# Design review: a nanobody against UPF0235 protein IPK28_11850

Target, UPF0235 protein IPK28_11850 from Devosiaceae: MNLRVTPNAGVDRIDGVERRDDGTEVLRVRVRAVPDRGRANAAVAELLAALLGVPRTAIALTSGETSRLKTVRVQGDSEAIRKRLAPLDPGAGG

Starting nanobody, numbered sequentially along the chain: QVQLQESGGGLVAAGGSLRLSCAASGNIFSIYYMGWYRQAPGKERELVASINRDGSTFYADSVKGRFTISRDNAKNTVYLAMASLKPEDTAVYYCAALWLEYTPRGRQPPPATLYWGQGTQVTVSS

Predicted structure:
Amino acid sequence: MNLRVTPNAGVDRIDGVERRDDGTEVLRVRVRAVPDRGRANAAVAELLAALLGVPRTAIALTSGETSRLKTVRVQGDSEAIRKRLAPLDPGAGG
Amino acid sequence: QVQLQESGGGLVAAGGSLRLSCAASGNIFSIYYMGWYRQAPGKERELVASINRDGSTFYADSVKGRFTISRDNAKNTVYLAMASLKPEDTAVYYCAALWLEYTPRGRQPPPATLYWGQGTQVTVSS
């Protein structure tokens, strides 16, 4: 799962899925946490866990620890996870 | 605007029970997820229990079998029943809700915002 993270925002919010010209999909995420000492990464993981209905420990950052463009792995039921993402992705029919 | 109000915290002896409540303003059916988190002094905030819109639940391993999350849609309230309490359960307990932001113009897809309550103290004496 690819993310674009805006740290130090006024809100903890998932803004939706953006499809890029290269065919990749990015989930846009805002967090109140500052980008220091992994605080933003922790806040992103909490927000995603709430969205996906999985424990915080099921979310693992696999790349982009210091970048606004991040990749995470989500452990869990793939069908349940897809179902929870559907309201945020208007083009998820494919 | 979503507002969350926790209640039911307090001091209890080890082995005792408490029931936390979280009242949400607004239509609880628009709430995608509600959860209880806790933060002990010097520790990071951790998810304790959650309940999704479809009624499915999650529990942290440290509280399984002792804590129960439930929802009363008529009262827009989520409960955390805590039994067999231990000193290590001492923390500030926070309610959180993930809310879909439907507007009159209907932005599609609606953004999902995470809201936090102010917290309620639970202290378990040994």
């Amino acid at each position: 799962m690819n993310l674009r993270v805006t740290p130090n925002a006024g809100v903890d919010r998932i803004d939706g899925v953006e499809r890029r010209d290269d065919g990749t999909e990015v989930l846009r995420v805002r967090v109140r946490a500052v980008p220091d000492r992994g605080r933003a990464n922790a806040a992103v993981a909490e927000l995603l866990a709430a969205l996906l209905g999985v424990p915080r420990t099921a979310i693992a950052l696999t790349s982009g620890e210091t970048s606004r463009l991040k990749t995470v792995r989500v452990q869990g039921d793939s069908e349940a996870i897809r179902k929870r993402l559907a309201p945020l992705d208007p083009g998820a029919g494919g | 605007q979503v507002q969350l109000q926790e209640s039911g915290g307090g001091l209890v002896a080890a082995g005792g029970s408490l029931r936390l409540s979280c009242a949400a303003s607004g239509n609880i059916f628009s709430i995608y997820y509600m959860g209880w988190y806790r933060q002990a002094p010097g520790k990071e905030r951790e998810l304790v229990a959650s309940i999704n819109r479809d009624g499915s639940t999650f529990y942290a391993d440290s509280v399984k079998g002792r804590f129960t999350i439930s929802r009363d849609n008529a009262k827009n309230t989520v409960y955390l029943a805590m039994a067999s309490l231990k000193p290590e359960d001492t923390a500030v307990y926070y309610c959180a809700a993930l809310w879909l932001e439907y507007t009159p113009r209907g932005r599609q897809p609606p953004p999902a915002t995470l809201y936090w309550g102010q917290g309620t103290q639970v202290t378990v004496s040994s």

All structures and binding effects here are computed estimates that await testing in the laboratory.

## Variant 1: F58→Y, A112→T, L114→Y

In the starting design, the first reference, binder F58 rests on target P55. Binder A112 and L114 form backbone hydrogen bonds with target I14 and D12, respectively, and L114 also meets target L47. This variant is predicted to bind less tightly than the reference. It has no reliable bound structure, though larger side chains may disturb the backbone pairing.

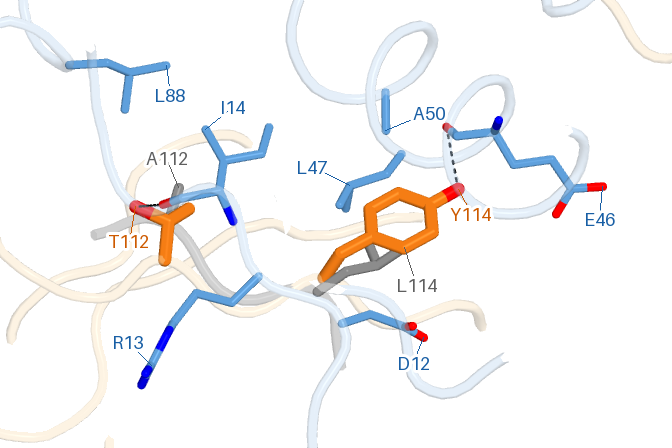
Binder L114→Y and A112→T, old side chains gray and new ones orange, with target residues including D12, I14 and L47 in blue. Only one of the repeated predictions is pictured each time, with dashes for its possible hydrogen bonds; the text goes by what most predictions agree on, which may be fewer bonds.

## Variant 2: F58→Q, P111→R

Binder F58 contacts target P55, and binder P111, in CDR3, lies against target R13. With both replacements installed, the binder is expected to be far superior, and it becomes the reference.

Q58 only grazes target V54 and P55, while R111 lies along target R13 and D15. Binder L98 and L114 add contacts with target A50 and D12, though binder R45 loses its salt bridge to target E46. The acidic D15 may offset repulsion between the arginines, but neither replacement can take sole credit.

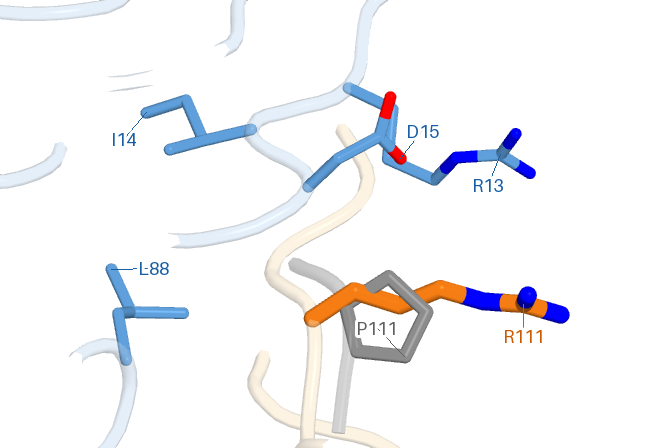
Binder P111→R with target R13 and D15.

## Variant 3: L98→I, P110→G, L114→I

In CDR3, L98 covers target A50 and L51, P110 skims target D15, P87 and L88, and L114 contacts target D12 and L47. Predicted affinity is greatly diminished versus the reference. No dependable complex emerges. Glycine may loosen the loop, or isoleucine's branching may fit poorly at 114.

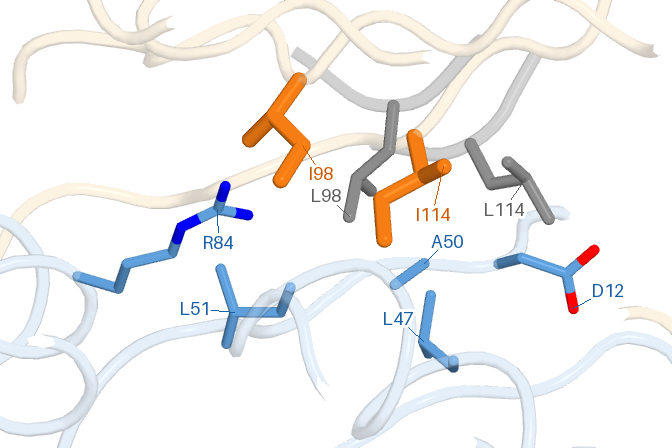
Binder L114→I and L98→I with target D12, L47, A50 and L51.

## Variant 4: R53→H, L98→Q

Binder R53, in CDR2, sits near the similarly charged target R84, and binder L98 contacts target A50 and L51. When introduced together, these replacements severely impair modelled binding. The binder's placement is uncertain, but polar glutamine probably suits that hydrophobic helix surface poorly.

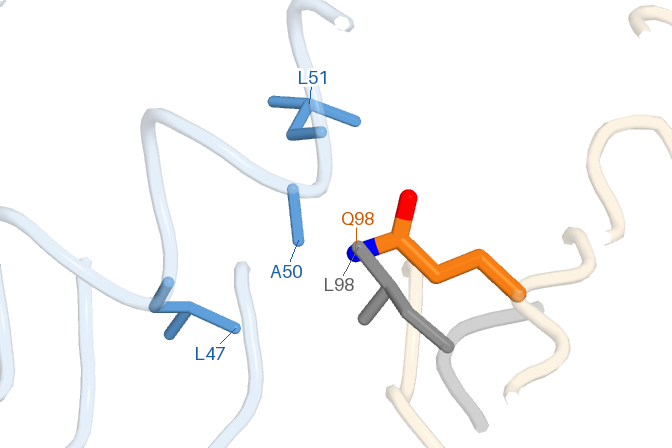
Binder L98→Q with target L47, A50 and L51.

## Variant 5: D54→E, P109→Y, T113→A

Binder D54 and P109 lightly touch target R84 and D15, respectively, while binder T113 rests on target R13. This variant is predicted to bind far less tightly than the reference. Without a trustworthy complex, the contacts cannot explain the loss.

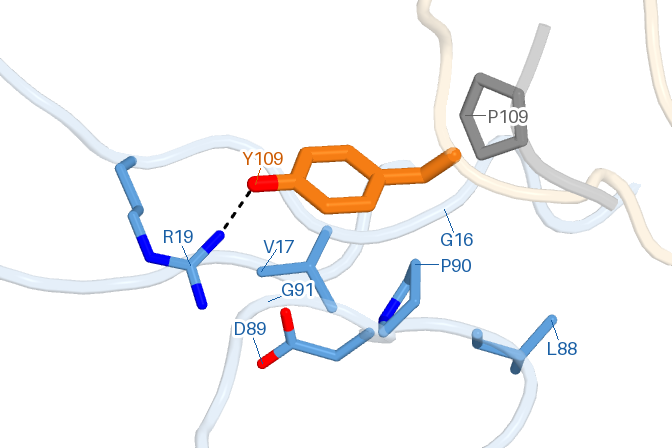
Binder P109→Y with target G16, L88 and P90.

## Variant 6: Y33→G, R53→Y, T113→W

Binder Y33, in CDR1, contacts target A50, binder R53 neighbours target R84, and binder T113 meets target R13. With these installed, the binder is expected to be far inferior. Its new contacts are unresolved. Glycine removes a packing surface, and tryptophan may crowd the paired backbones.

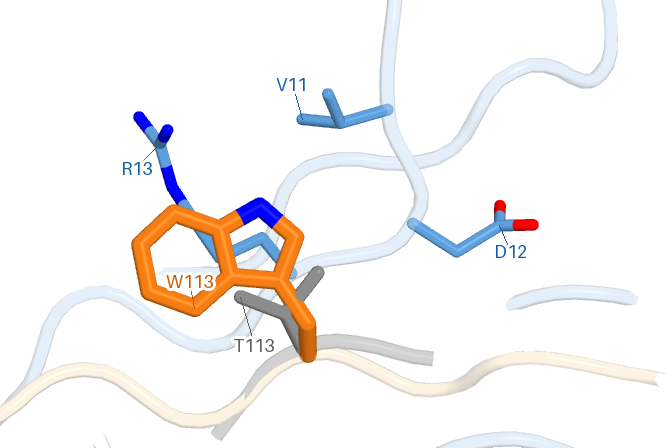
Binder T113→W with target V11, D12 and R13.

## Variant 7: Y33→S, R53→S, R111→M

Binder Y33 touches target A50, binder R53 lies near target R84, and binder R111 spans target R13 and D15. Computed affinity is diminished versus the reference. S33 hardly reaches target A50, S53 has no lasting contact, and M111 keeps both neighbours. Lost ring packing or lost attraction to target D15 may outweigh any relief from charge repulsion.

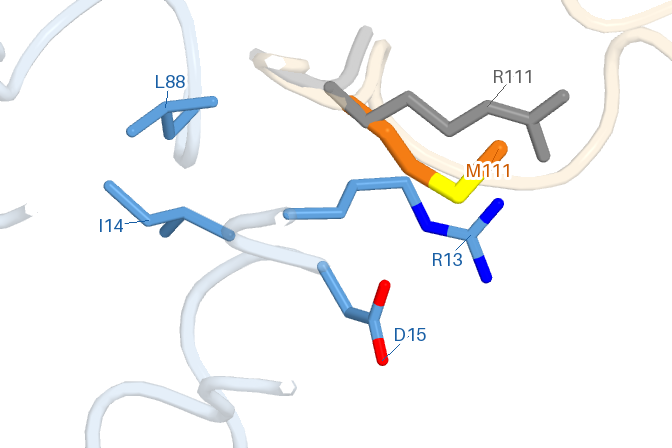
Binder R111→M with target R13 and D15.

## Variant 8: Y32→A, R53→I, L98→S

Binder Y32 lies against target L51 and R84, hydrogen bonding to the latter's backbone. Binder R53 is also near target R84, and binder L98 covers target A50 and L51. Introducing these replacements sharply impairs predicted binding. No convincing complex results, plausibly because two side chains covering target L51 shrink at once.

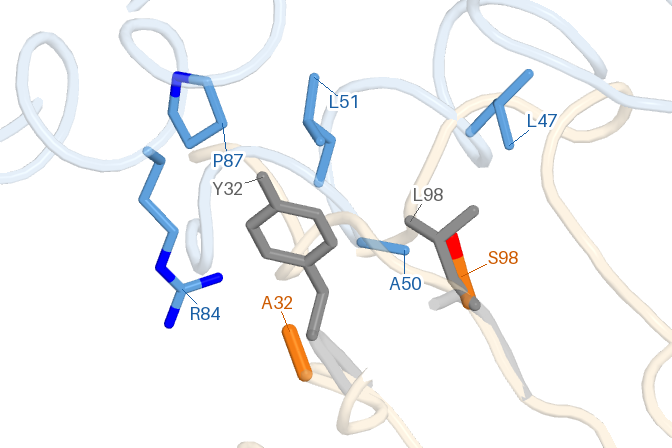
Binder Y32→A and L98→S, laid onto the reference pose, with target A50, L51 and R84.

## Variant 9: N52→F, L98→I, Q108→R

Binder N52, in CDR2, only brushes target A50, G53 and R84. Binder L98 contacts target A50 and L51, while binder Q108 has no stable partner. This variant is predicted to bind more tightly and becomes the reference.

F52 settles against target G53 and R84, I98 keeps leucine's contacts, and R108 stays free. Binder Y32 and S56 gain hydrogen bonds to the target's L51 backbone and R84, respectively, and the salt bridge to target E46 returns, although some packing elsewhere is lost. The ring may fill space that asparagine leaves open, but its effect is not isolated.

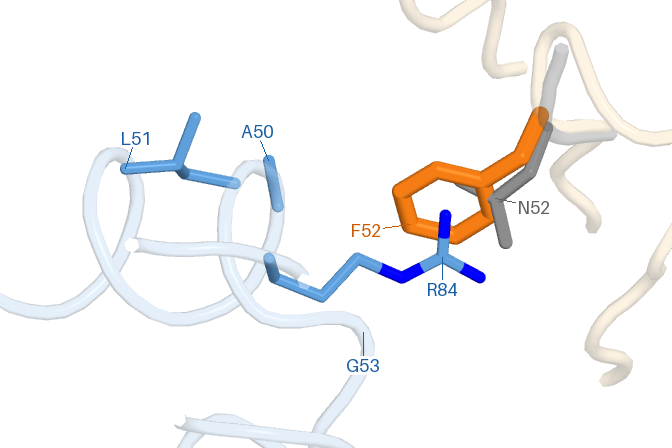
Binder N52→F, with the old binder laid onto the new pose, beside target G53 and R84.

## Variant 10: Q58→Y, P110→Y

Binder Q58 now hydrogen bonds to the backbone of target G53, and binder P110 rests on target P87. With both tyrosines installed, the binder is expected to be inferior. Y58 loses steady contact, and Y110 only skims target I14 to G16 and L88, while binder P109 picks up target P87. Losing glutamine's bond is a likely cost.

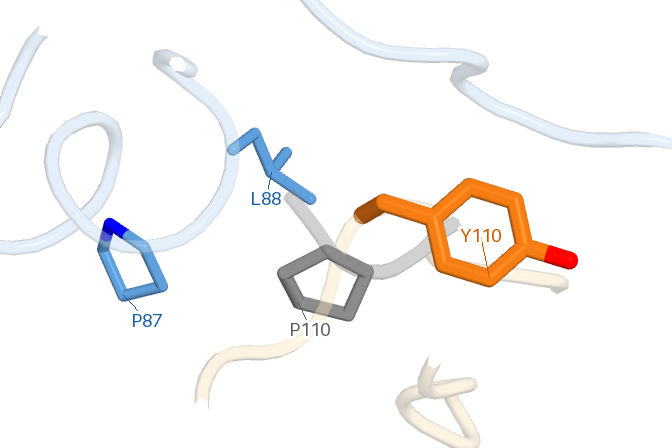
Binder P110→Y with target P87 and L88.

## Variant 11: Q58→F, R111→P

Binder Q58 bonds to target G53, and binder R111 contacts target R13 and D15. With both starting residues restored, predicted affinity is diminished. F58 moves to target P55, P111 reaches only target R13, and binder T113 trades packing for a hydrogen bond to that arginine. These contacts apparently cannot replace those with target G53 and D15.

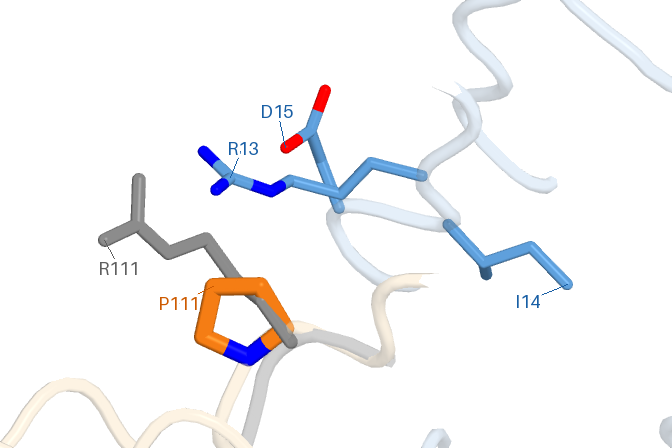
Binder R111→P with target R13, I14 and D15.

## Variant 12: Q58→Y, Y102→P, P110→Y

Binder Q58 bonds to target G53, binder Y102 has no regular partner, and binder P110 meets target P87. When introduced, these replacements impair computed binding. Y110 adds a backbone hydrogen bond with target P87, but neither Y58 nor P102 engages the target. The missing bond at 58 may again be responsible.

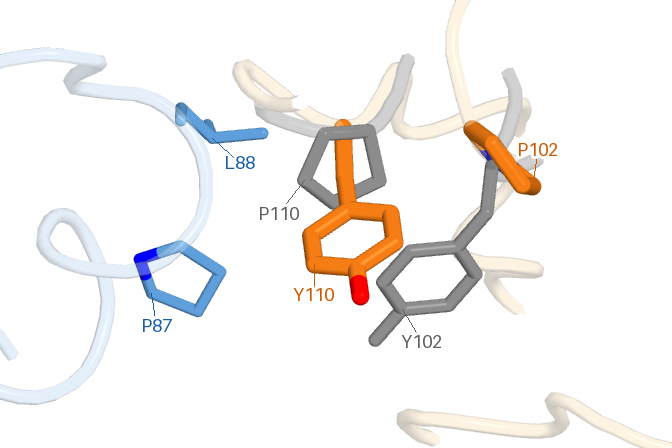
Binder P110→Y and Y102→P with target P87 and L88.

## Variant 13: F52→N, R111→P

Binder F52 covers target G53 and R84, while binder R111 spans target R13 and D15. This variant is predicted to bind far less tightly than the reference.

N52 scarcely reaches target R84, and P111 misses target D15. Binder D54 loses a salt bridge to target R84, and binder Y32 loses its bond to target L51 while gaining contact with target P87. Variant 11 shares R111→P and suffers less, which suggests that F52 supports the surrounding contacts.

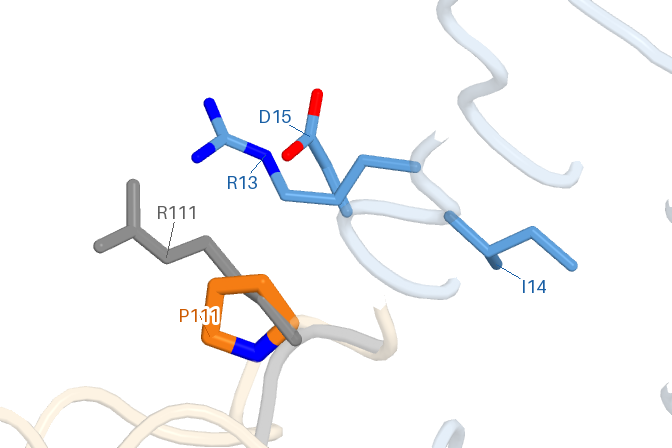
Binder R111→P beside target R13 and D15.

## Variant 14: Y32→N, Q58→R, P110→L

Binder Y32 and Q58 bond to the backbones of target L51 and G53, respectively, and binder P110 touches target P87. With these replacements installed, the binder is expected to be inferior. N32 disengages and R58 shifts to target P55. L110 gains a backbone bond with target P87 and binder F52 reaches target L51, apparently too little compensation.

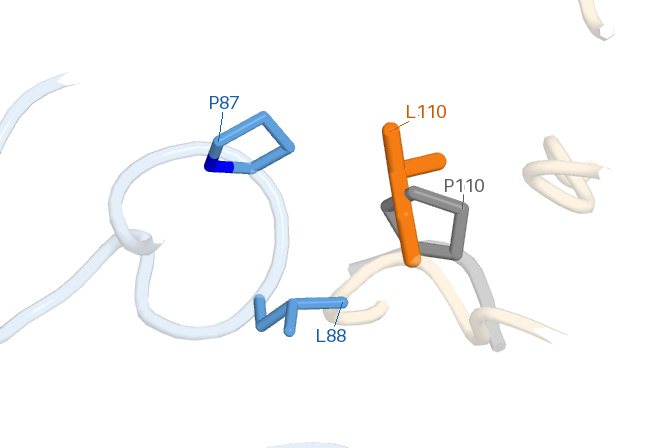
Binder P110→L with target P87 and L88.

## Variant 15: W99→I, Y102→P, P110→Y

In CDR3, W99 and Y102 make no persistent target contact, while P110 rests on target P87. Predicted affinity is improved, and this variant becomes the reference.

Y110 keeps that packing and adds a backbone hydrogen bond with target P87, plausibly because it has the amide hydrogen that proline lacks. I99 and P102 remain unengaged. Variant 12 shares both Y102→P and P110→Y, so the different outcome lies in keeping Q58, adding W99→I, or both.

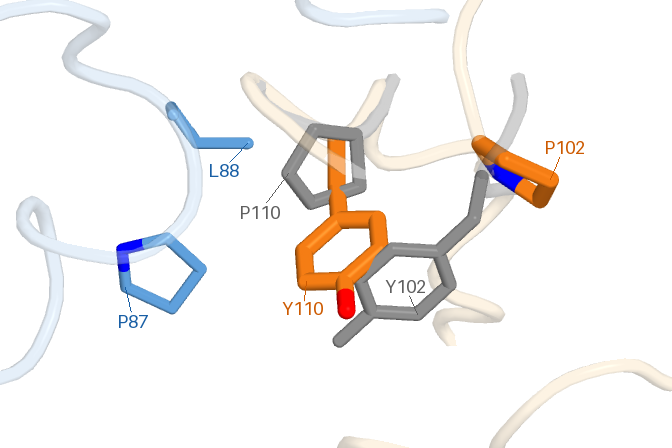
Binder P110→Y and Y102→P, shown with target P87 and L88.

## Variant 16: P109→N, Y110→N, A112→G

Binder P109 contacts target L88 and P90, and binder Y110 bonds to target P87. Binder A112 pairs with target I14 and touches target L88. Introducing these replacements impairs modelled binding. Both asparagines make only glancing contacts, and G112 keeps its backbone bond but loses target L88. This patch seems to prefer nonpolar surfaces.

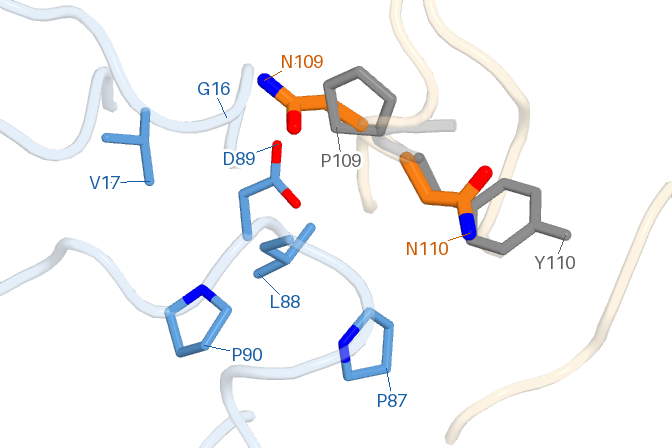
Binder P109→N and Y110→N with target P87, L88 and P90.

## Variant 17: Y32→K, Y33→Q, L100→M

Binder Y32 bonds to the backbones of target L51 and R84, binder Y33 covers target A50, and binder L100 grazes target P87. This variant is predicted to bind less tightly than the reference. Q33 bonds to the backbone of target A50, and M100 meets target P87 and L88. However, K32 disengages and binder D54 loses its salt bridge to target R84, probably outweighing those gains.

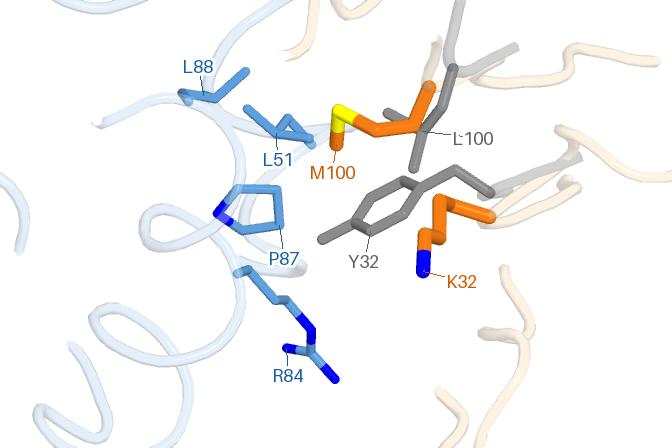
Binder L100→M and Y32→K with target L51, R84, P87 and L88.

## Variant 18: Y33→K, Q58→F, R108→Q

Binder Y33 rests on target A50, while binder Q58 and R108 bond to the backbones of target G53 and A86. With these replacements installed, the binder is expected to be inferior. K33 adds a bond to the backbone of target A50, but F58 shifts to target P55, Q108 comes free, and binder Y32 loses its bond to target L51. The forfeited hydrogen bonds may explain the decline.

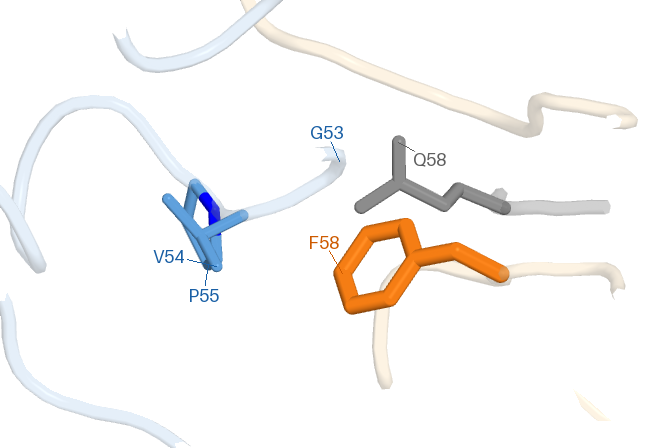
Binder Q58→F with target G53, V54 and P55.

## Variant 19: F52→P, P109→N, L114→F

Binder F52 covers target G53 and R84, and binder P109 meets target L88 and P90. Binder L114 pairs with target D12 and touches target L47. Computed affinity is diminished versus the reference.

F114 adds packing against target D12 and I14, but P52 loses target G53 and N109 loses target L88. Binder Y32 and S56 also lose their bonds to target R84. These losses could mask any benefit from F114.

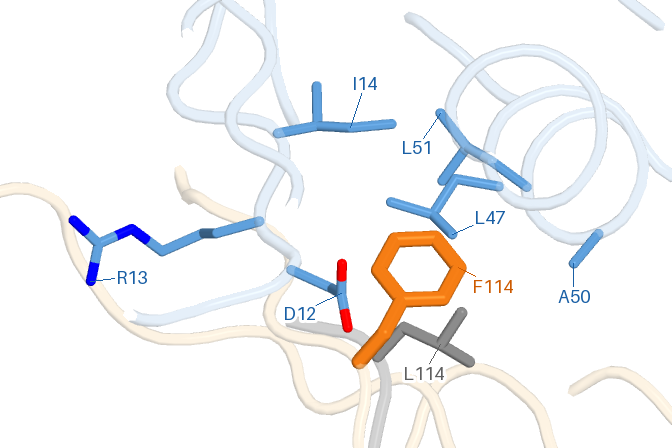
Binder L114→F with target D12, I14 and L47.

## The resulting design

Variant 15 is the overall best, with predicted binding far better than the start. It carries N52→F, F58→Q, L98→I, W99→I, Y102→P, Q108→R, P110→Y and P111→R.

Final sequence: QVQLQESGGGLVAAGGSLRLSCAASGNIFSIYYMGWYRQAPGKERELVASIFRDGSTQYADSVKGRFTISRDNAKNTVYLAMASLKPEDTAVYYCAAIILEPTPRGRRPYRATLYWGQGTQVTVSS

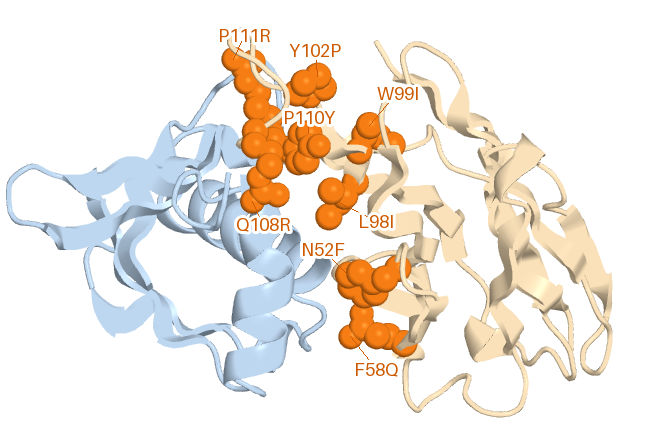
The final complex, with the target pale blue, the binder pale orange and side chains that differ from the start as orange spheres.

## What this target wants from a binder

Because replacements always come in groups, preferences at single positions are inferences. Around target A50, L51, G53 and R84, the predictions favor aromatic side chains at binder 32, 33 and 52, leucine or isoleucine at 98, and glutamine at 58 to bond with the target backbone. Binder D54 and S56 give target R84 polar partners, and framework R45 pairs with target E46.

In CDR3, they favor backbone pairing of A112 and L114 with target I14 and D12, and arginine at 111 reaching target D15 despite the nearby target R13. Binder P109 and Y110 suit the nonpolar patch of target P87, L88 and P90, with position 110 also offering a backbone bond.

The predictions argue against small or polar substitutes for the binder's rings at 32, 33 and 52, polar residues at 98 or 109, and giving up Q58 or R111. New contacts elsewhere repeatedly fail to make up for losses at these positions.